Editing a nanobody against a secreted protein

The target was a secreted protein, possibly a single domain of it, with this sequence: MTSAAERPLLFLDVDGPLIPFGTSPDHPQAAATGAPTPADQGNPLLERLDPGIGPRLLALGCDLVWATTWMEKANEVVAPRIGLPNLPVADWPDTAADAGPDPRGLHWKTRRLVEWAAGRPFIWVDDEISSMDRLWVAAQHPGPSLLHRVEPARGLTDADLSAITDWLDLVTPR

The binder was a nanobody that began as: EVQLVESGGGLVQAGGSLRLSCVASGIRIGRGSFAWYRQPPGNERDWVATIHMGLGLYADSVKGRFTVSRDNAKNTLYLQMNSLEPEDTATYYCWDWNNDIWGQGTLVTVSS

Predicted complex (target, then binder):
Amino acid sequence: MTSAAERPLLFLDVDGPLIPFGTSPDHPQAAATGAPTPADQGNPLLERLDPGIGPRLLALGCDLVWATTWMEKANEVVAPRIGLPNLPVADWPDTAADAGPDPRGLHWKTRRLVEWAAGRPFIWVDDEISSMDRLWVAAQHPGPSLLHRVEPARGLTDADLSAITDWLDLVTPR
Amino acid sequence: EVQLVESGGGLVQAGGSLRLSCVASGIRIGRGSFAWYRQPPGNERDWVATIHMGLGLYADSVKGRFTVSRDNAKNTLYLQMNSLEPEDTATYYCWDWNNDIWGQGTLVTVSS
Repeated sequence: MTSAAERPLLFLDVDGPLIPFGTSPDHPQAAATGAPTPADQGNPLLERLDPGIGPRLLALGCDLVWATTWMEKANEVVAPRIGLPNLPVADWPDTAADAGPDPRGLHWKTRRLVEWAAGRPFIWVDDEISSMDRLWVAAQHPGPSLLHRVEPARGLTDADLSAITDWLDLVTPR
Repeated sequence: EVQLVESGGGLVQAGGSLRLSCVASGIRIGRGSFAWYRQPPGNERDWVATIHMGLGLYADSVKGRFTVSRDNAKNTLYLQMNSLEPEDTATYYCWDWNNDIWGQGTLVTVSS
């Protein structure tokens, strides 16, 4: 008998999902504001955040975890702007980016996130997820997983949140 | 210790080009947000550009003329400045937003 199931994890990236970027005619970029203001603490990317997205993420019923190169900065400047509490931060070794080239197609986060999940059901929301990541996770992670790629130009949309909710309904008993 | 060192400034004629470098040590430039600012003589520092990941944002006064980029292997940020005008004369600084660390600056003088 497995122990009572823990809530699914949701590994959340900032760049892409929460701060849209890239060139897309569909998304009038916050680049129109351009200059840093005191409200964005000298970083104009913060003006791209949707202040309403945090409560929607909390409503998913997952244990949210920052999986971002922003690291602790995500709690300092992103979380309060979008209505999230402080979250656990997936910590990367300083040498993660210094390691030799990963196998082509495997994202540098992938192995660590599976390790962090430790068999728990998880969702990974990121703009940089490949077929190799999906294959490797399917082979290495014993529980359910959803590797949900978002378009970096748009970030998280209603369709993305609906797809995540649908997956959660399939893997979470009532 | 985190340090940023700018270089590549100098005297250039209007219409010319110059590439500034900002070499980082103690941090990796592939993480976080970095910016270029400039301080014209006798004036406040003005924002020029921000780079985060592969995204560059630019002040209206430099859009289309300046390009910010980085080389992760050399741990170096670049500011490519084209079609320079006398109004671009300033000391240029790079800034690590995440750690609040400034370089010492490099002077660019654009003569008419």

The site spanned helices and loops of the target, mixing nonpolar residues such as F21, L45 and W70 with polar and charged ones such as N43, K73 and D98. Numbering runs sequentially along each chain and follows no antibody scheme. All structures and binding changes came from a computational model judging predicted interfaces, and none was measured. Each step edited the best design so far, called the current lead.

1. The first edits were R to Y at position 28 in CDR1 and T to S at position 50 in CDR2. R28 had formed a salt bridge with target D98, and T50 had rested against target P44. Carrying both, the binder was predicted to attach far less firmly, and the starting design remained the lead. No reliable pose emerged. Losing a charge pair or a packing methyl group could have hurt, but neither edit was tried alone.

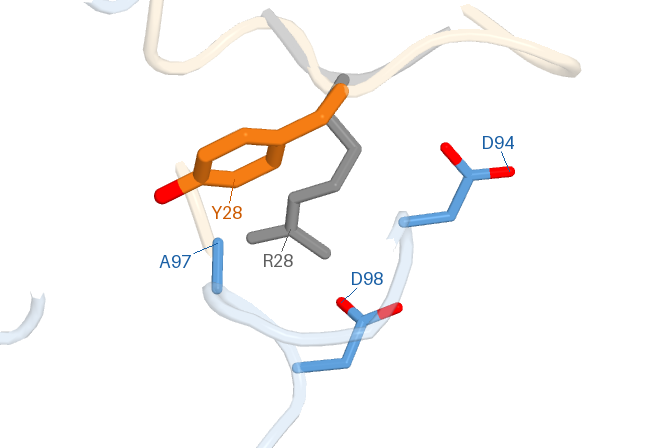
R to Y at position 28 near target D94, A97 and D98, with the old side chain gray, the new one orange and target residues blue. Here and below, any dashes link polar atoms that lie close in one sampled model; the description keeps to bonds found in a majority of the models.

2. This step combined H to W at position 52 in CDR2 with W to Q at position 95 in CDR3. H52 had hydrogen-bonded to target D15 and W70 and touched L45, while W95 had lain against target G42. Predicted binding deteriorated sharply, and both edits were dropped. The variant could not be placed with confidence, possibly because tryptophan was too bulky for the histidine's space.

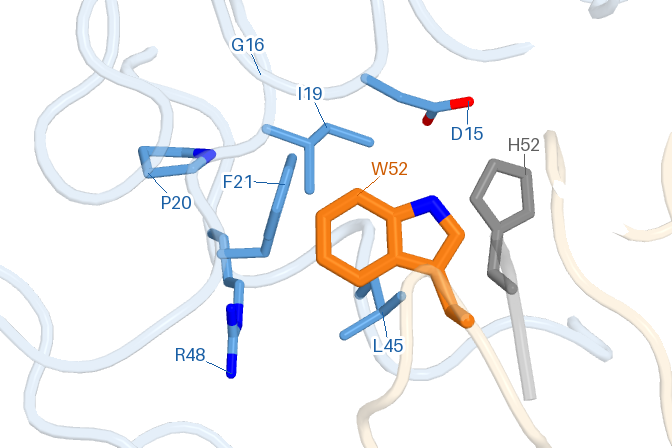
H to W at position 52, among target D15, I19, F21 and L45.

3. The edits were R to Y at position 31 in CDR1 and G to V at position 54 in CDR2. R31 had touched target T69, and G54 had no consistent partner. With these swapped in, the design ended up a stronger binder in the model and became the current lead. Y31 lay against target T69, M71, D94 and A97 and hydrogen-bonded to the P93 backbone. V54 found no steady contact, and binder N98 lost its backbone hydrogen bond to target K73. The ring's broader packing was a plausible source of the gain, though valine could also have helped by stiffening its loop.

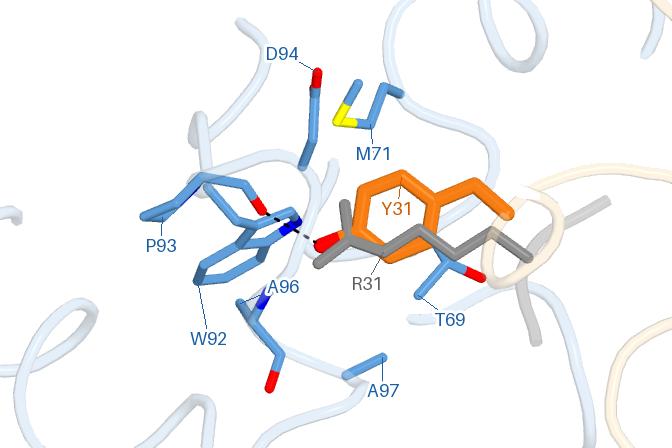
R to Y at position 31, beside target T69, M71, P93, D94 and A97.

4. Next came M to K at position 53 and W to F at position 97. M53 had only grazed target D15 and T69. W97, in CDR3, had hydrogen-bonded to the target's Q41 backbone and nestled among its G42, N43, W70, K73 and V77. Carrying the pair, the binder was expected to attach much less firmly, so the lead stood. With no dependable pose, the contacts could not show which edit mattered.

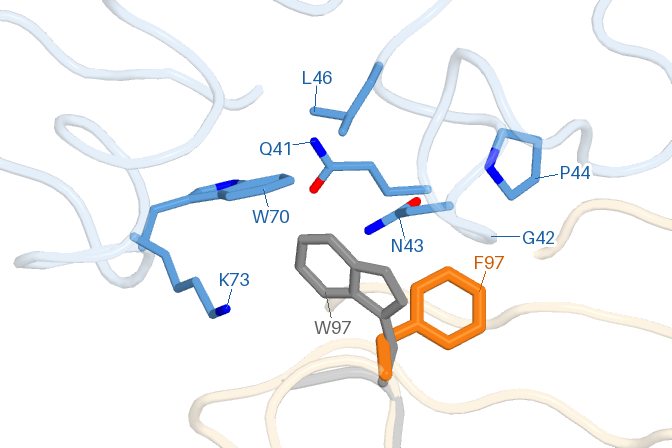
W to F at position 97, with target Q41, G42, N43, W70 and K73.

5. The edit W to F at position 97 was then made alone, replacing the indole that had reached from target Q41 to V77. Computed binding deteriorated, and W97 stayed. The binder took a different pose, with F97 touching target W70 and its backbone hydrogen-bonding to target K73. Phenylalanine is smaller and has no ring NH to donate a hydrogen bond, so it probably could not anchor the original arrangement.

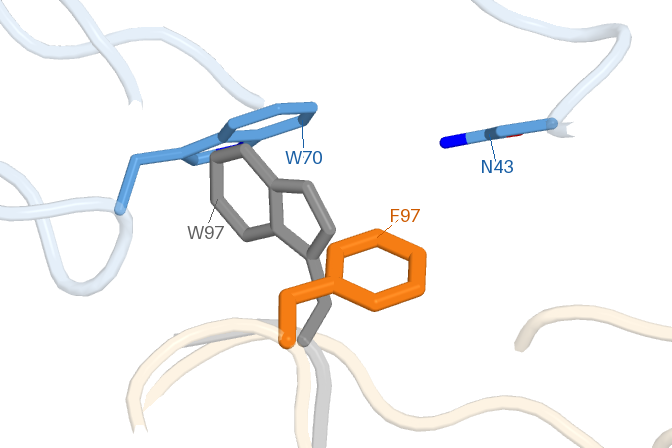
W to F at position 97, beside target N43 and W70.

6. The edit was S to W at position 33 in CDR1, where serine had hydrogen-bonded to target N43. The swap left a far weaker binder by prediction and was discarded. No trustworthy pose was found. A large ring probably could not fit where a small hydroxyl had met the target.

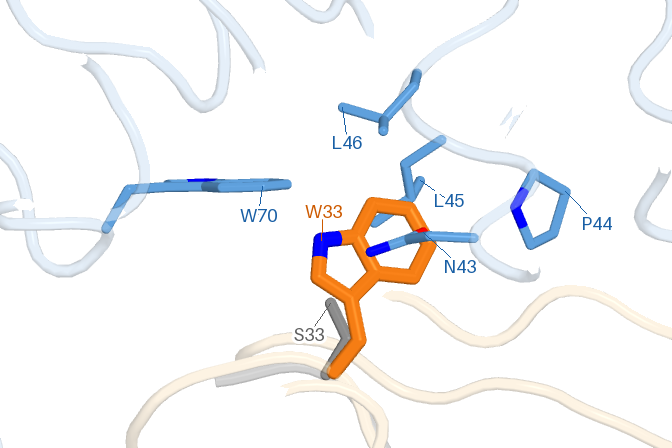
S to W at position 33, near target N43, P44, L45 and W70.

7. This step changed L to A at position 57 in CDR2. Leucine had touched target T33, P44 and L45. Carrying alanine, the binder was predicted to attach far more firmly, and it became the current lead. A57 kept only target T33, but contacts shifted elsewhere: binder R28, Y31 and T50 gained packing against target D94, W92 and L45, respectively. Binder H52 lost its hydrogen bond to target D15 and its contact with L45, and binder W95 left target G42. Trimming the side chain may have let the whole binder settle better, a reminder that a residue can touch the target and still be in the way.

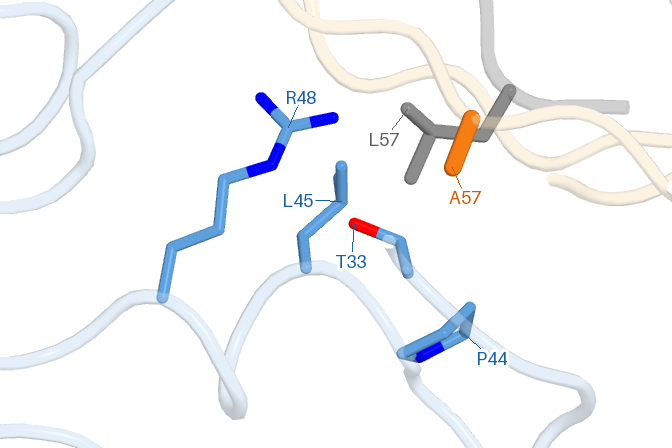
L to A at position 57, with target T33, P44, L45 and R48.

8. The edit Y to R at position 31 restored the original residue. Y31 had touched target T69, M71, W92, D94 and A97 and hydrogen-bonded to the P93 backbone. Modelled binding remained comparable, and the lead kept tyrosine. R31 touched target M71, formed a salt bridge with D94 and hydrogen-bonded to the W92 and P93 backbones, while binder N72 lost a hydrogen bond to target A97. Polar contacts apparently made up for lost ring packing, so tyrosine held no clear advantage in this background.

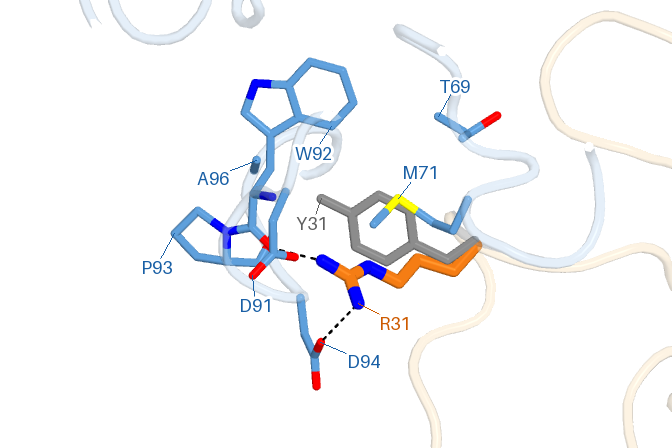
Y to R at position 31, near target M71, W92, P93 and D94.

9. The edits were S to N at position 33 and G to N at position 56. S33 had hydrogen-bonded to target N43, and the G56 backbone to target R48. With both swapped in, the design came out a much weaker binder in the model and was set aside. Its pose was uncertain. Crowding at position 33 would fit step 6, but the edit at 56 could have contributed.

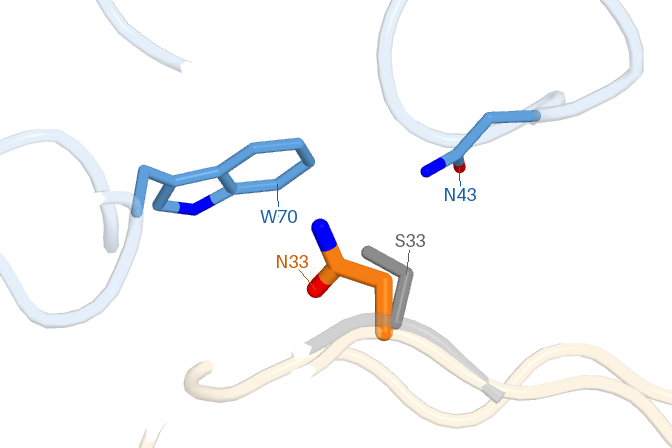
S to N at position 33, beside target N43 and W70.

10. This step paired G to R at position 30 with H to S at position 52. G30 had just brushed target T69, while H52 had hydrogen-bonded to target T69 and W70 and leaned on W70. Carrying these edits, the binder was expected to attach far less firmly, and neither was kept. R30 reached target A97 and W108, and S52 hydrogen-bonded to target D15. However, binder R28 and Y31 lost their packing against target D94, and Y31 its bond to target P93. The new contacts seemingly could not repay those disturbed.

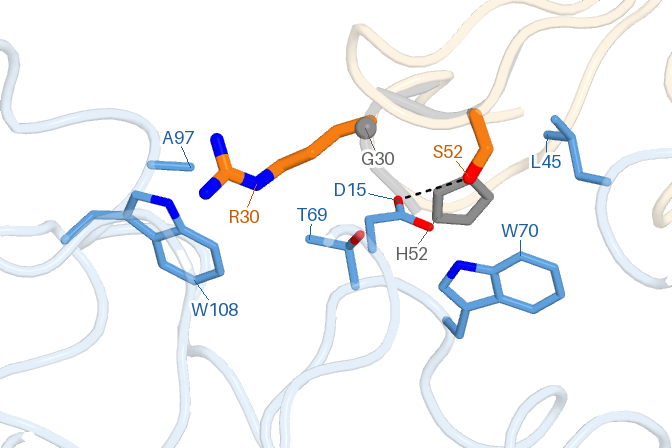
H to S at position 52 and G to R at position 30, with target D15, T69, W70, A97 and W108.

11. The edit was G to A at position 56, whose backbone had hydrogen-bonded to target R48. Predicted binding remained comparable, leaving the lead unchanged. A56 made the same bond, presumably because a main-chain contact asks little of the side chain.

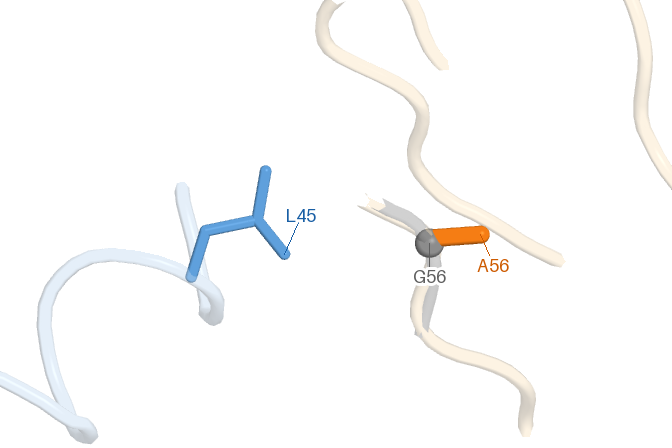
G to A at position 56, near target L45.

12. The edits were Y to D at position 31 and V to Y at position 54. Y31 had covered the target patch around M71, W92 and D94, and V54 by now touched target F21. The swaps gave a far weaker predicted binder and were dropped. D31 only skimmed target T69, Y54 touched target F21 and E128, and binder N72 lost its contacts with target A97 and D98. A short, negative side chain was probably a poor match for a patch bearing the target's acidic D94 and D98.

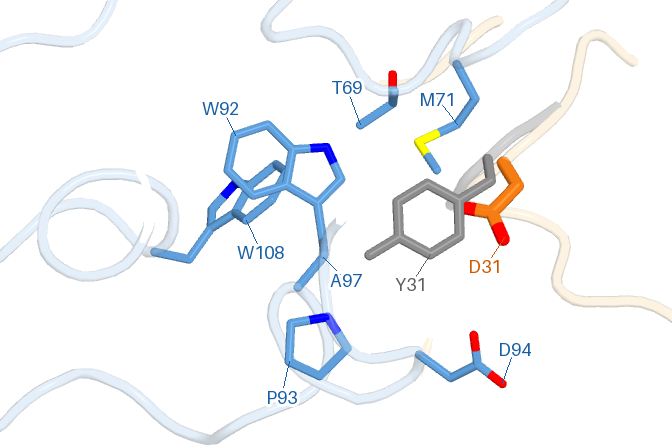
Y to D at position 31, among target T69, M71, W92 and D94.

13. Next were H to Y at position 52 and N to F at position 98. H52 had hydrogen-bonded to target T69 and W70, and N98 had rested on target K73. Carrying both rings, the binder was predicted to attach much less firmly, and the lead stood. No pose was convincing. As in step 2, a larger ring at 52 was a suspect, but the accompanying edit left the cause open.

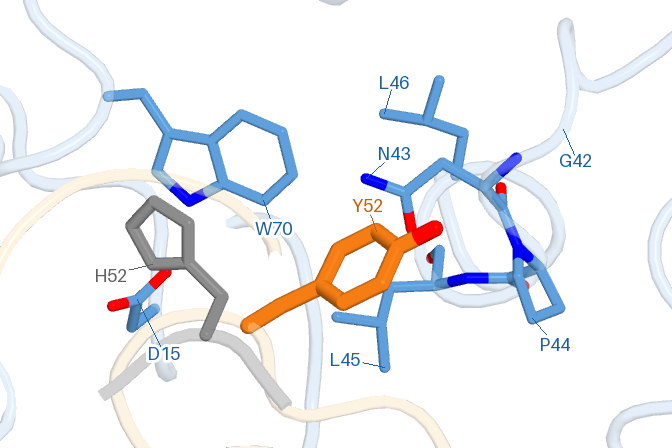
H to Y at position 52, near target D15, N43, L45 and W70.

14. The edit Y to F at position 31 removed the hydroxyl from a residue that had packed broadly and hydrogen-bonded to the target's P93 backbone. Computed binding remained comparable, and Y31 stayed. F31 still touched target T69, M71, W92 and D94, without the P93 bond or the A97 contact. This suggested that the ring supplied most of tyrosine's contribution.

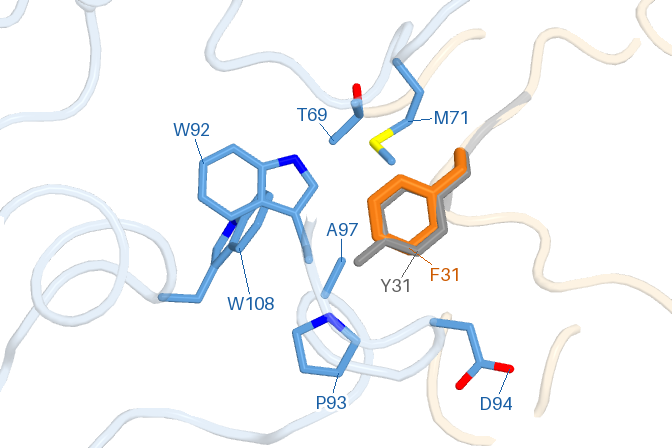
Y to F at position 31, with target T69, M71, W92, P93 and D94.

15. This step joined Y to R at position 31 with G to V at position 56. Y31 had lain across the target's M71 and D94 patch, and the G56 backbone had bonded to target R48. With these swapped in, the design was modelled to bind much like the current lead, which was retained. R31 again formed a salt bridge with target D94, V56 preserved the backbone bond, and binder N72 lost its bond to target A97. Both positions appeared as tolerant together as they had separately.

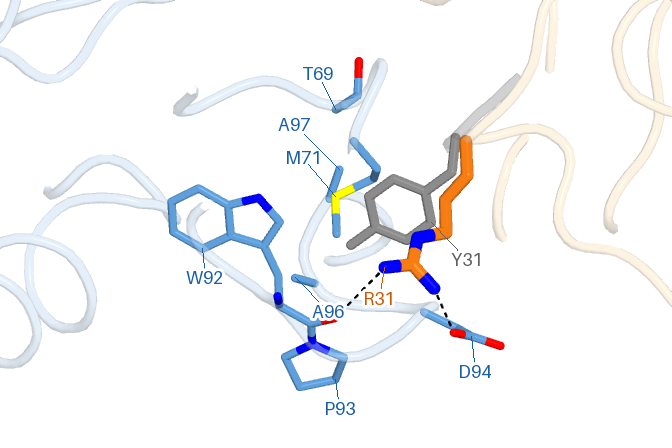
Y to R at position 31, beside target M71, W92 and D94.

16. The edit V to Y at position 54 was made alone, where valine had touched target F21. Carrying it, the binder was expected to attach with about equal firmness, and V54 stayed. Y54 touched target F21 and P101, so there seemed to be room for a ring but little reward. This pointed to aspartate at 31 as the main liability in step 12.

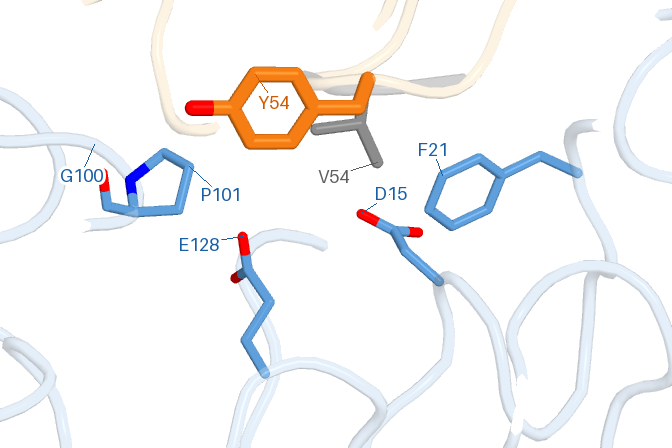
V to Y at position 54, near target F21, P101 and E128.

17. The edit was G to M at position 56, the backbone partner of target R48. Predicted binding remained comparable, and glycine was kept. M56 held the same bond and added no contact, suggesting that its long side chain contributed little to the interface.

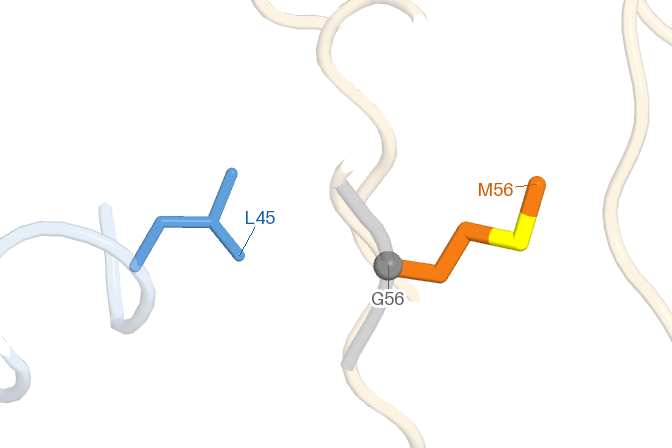
G to M at position 56, beside target L45.

18. The edit was H to Q at position 52, where histidine had hydrogen-bonded to target T69 and W70 and packed against W70. With glutamine swapped in, the design ended up a weaker binder in the model, and H52 stayed. Q52 kept the bond to target T69 and the packing against W70 but lost the W70 hydrogen bond. Histidine's compact, rigid ring probably presented its polar atoms to both partners better than a flexible amide could.

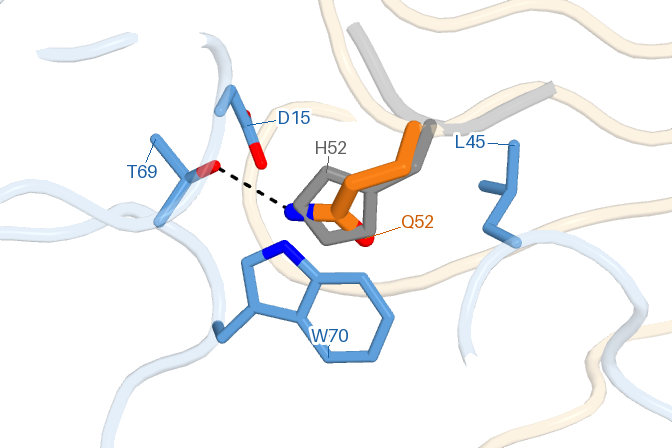
H to Q at position 52, with target D15, L45, T69 and W70.

The best design overall was the lead from step 7, carrying R to Y at position 31, G to V at position 54 and L to A at position 57. It was predicted to bind far better than the start, with a confidently modelled interface.

Its sequence was: EVQLVESGGGLVQAGGSLRLSCVASGIRIGYGSFAWYRQPPGNERDWVATIHMVLGAYADSVKGRFTVSRDNAKNTLYLQMNSLEPEDTATYYCWDWNNDIWGQGTLVTVSS

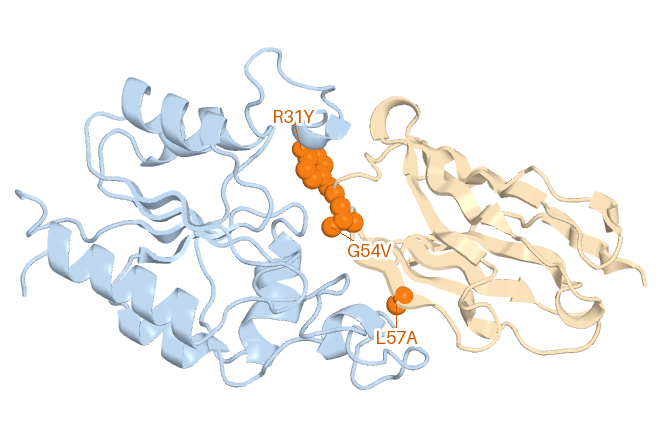
The whole final complex, with the target pale blue, the binder pale orange and the side chains that differ from the start as orange spheres.

Against this target, the predictions favored a binder with tryptophan at 97, spanning target Q41, W70 and V77, and histidine at 52, hydrogen-bonding to target T69 and W70. They strongly preferred small alanine over leucine at 57. Binder position 31 accepted an aromatic ring or arginine against the target's M71 and D94 patch, while 33 suited a small polar serine facing target N43. Binder R28 paired with target D98, and binder W47, T50 and L55 packed around target P44 and L45, though their individual worth was untested. Position 54 tolerated valine or tyrosine, and 56 tolerated glycine, alanine, valine or methionine. The predictions argued against shrinking W97, replacing H52, adding bulk at 33 and, most likely, placing a negative charge at 31.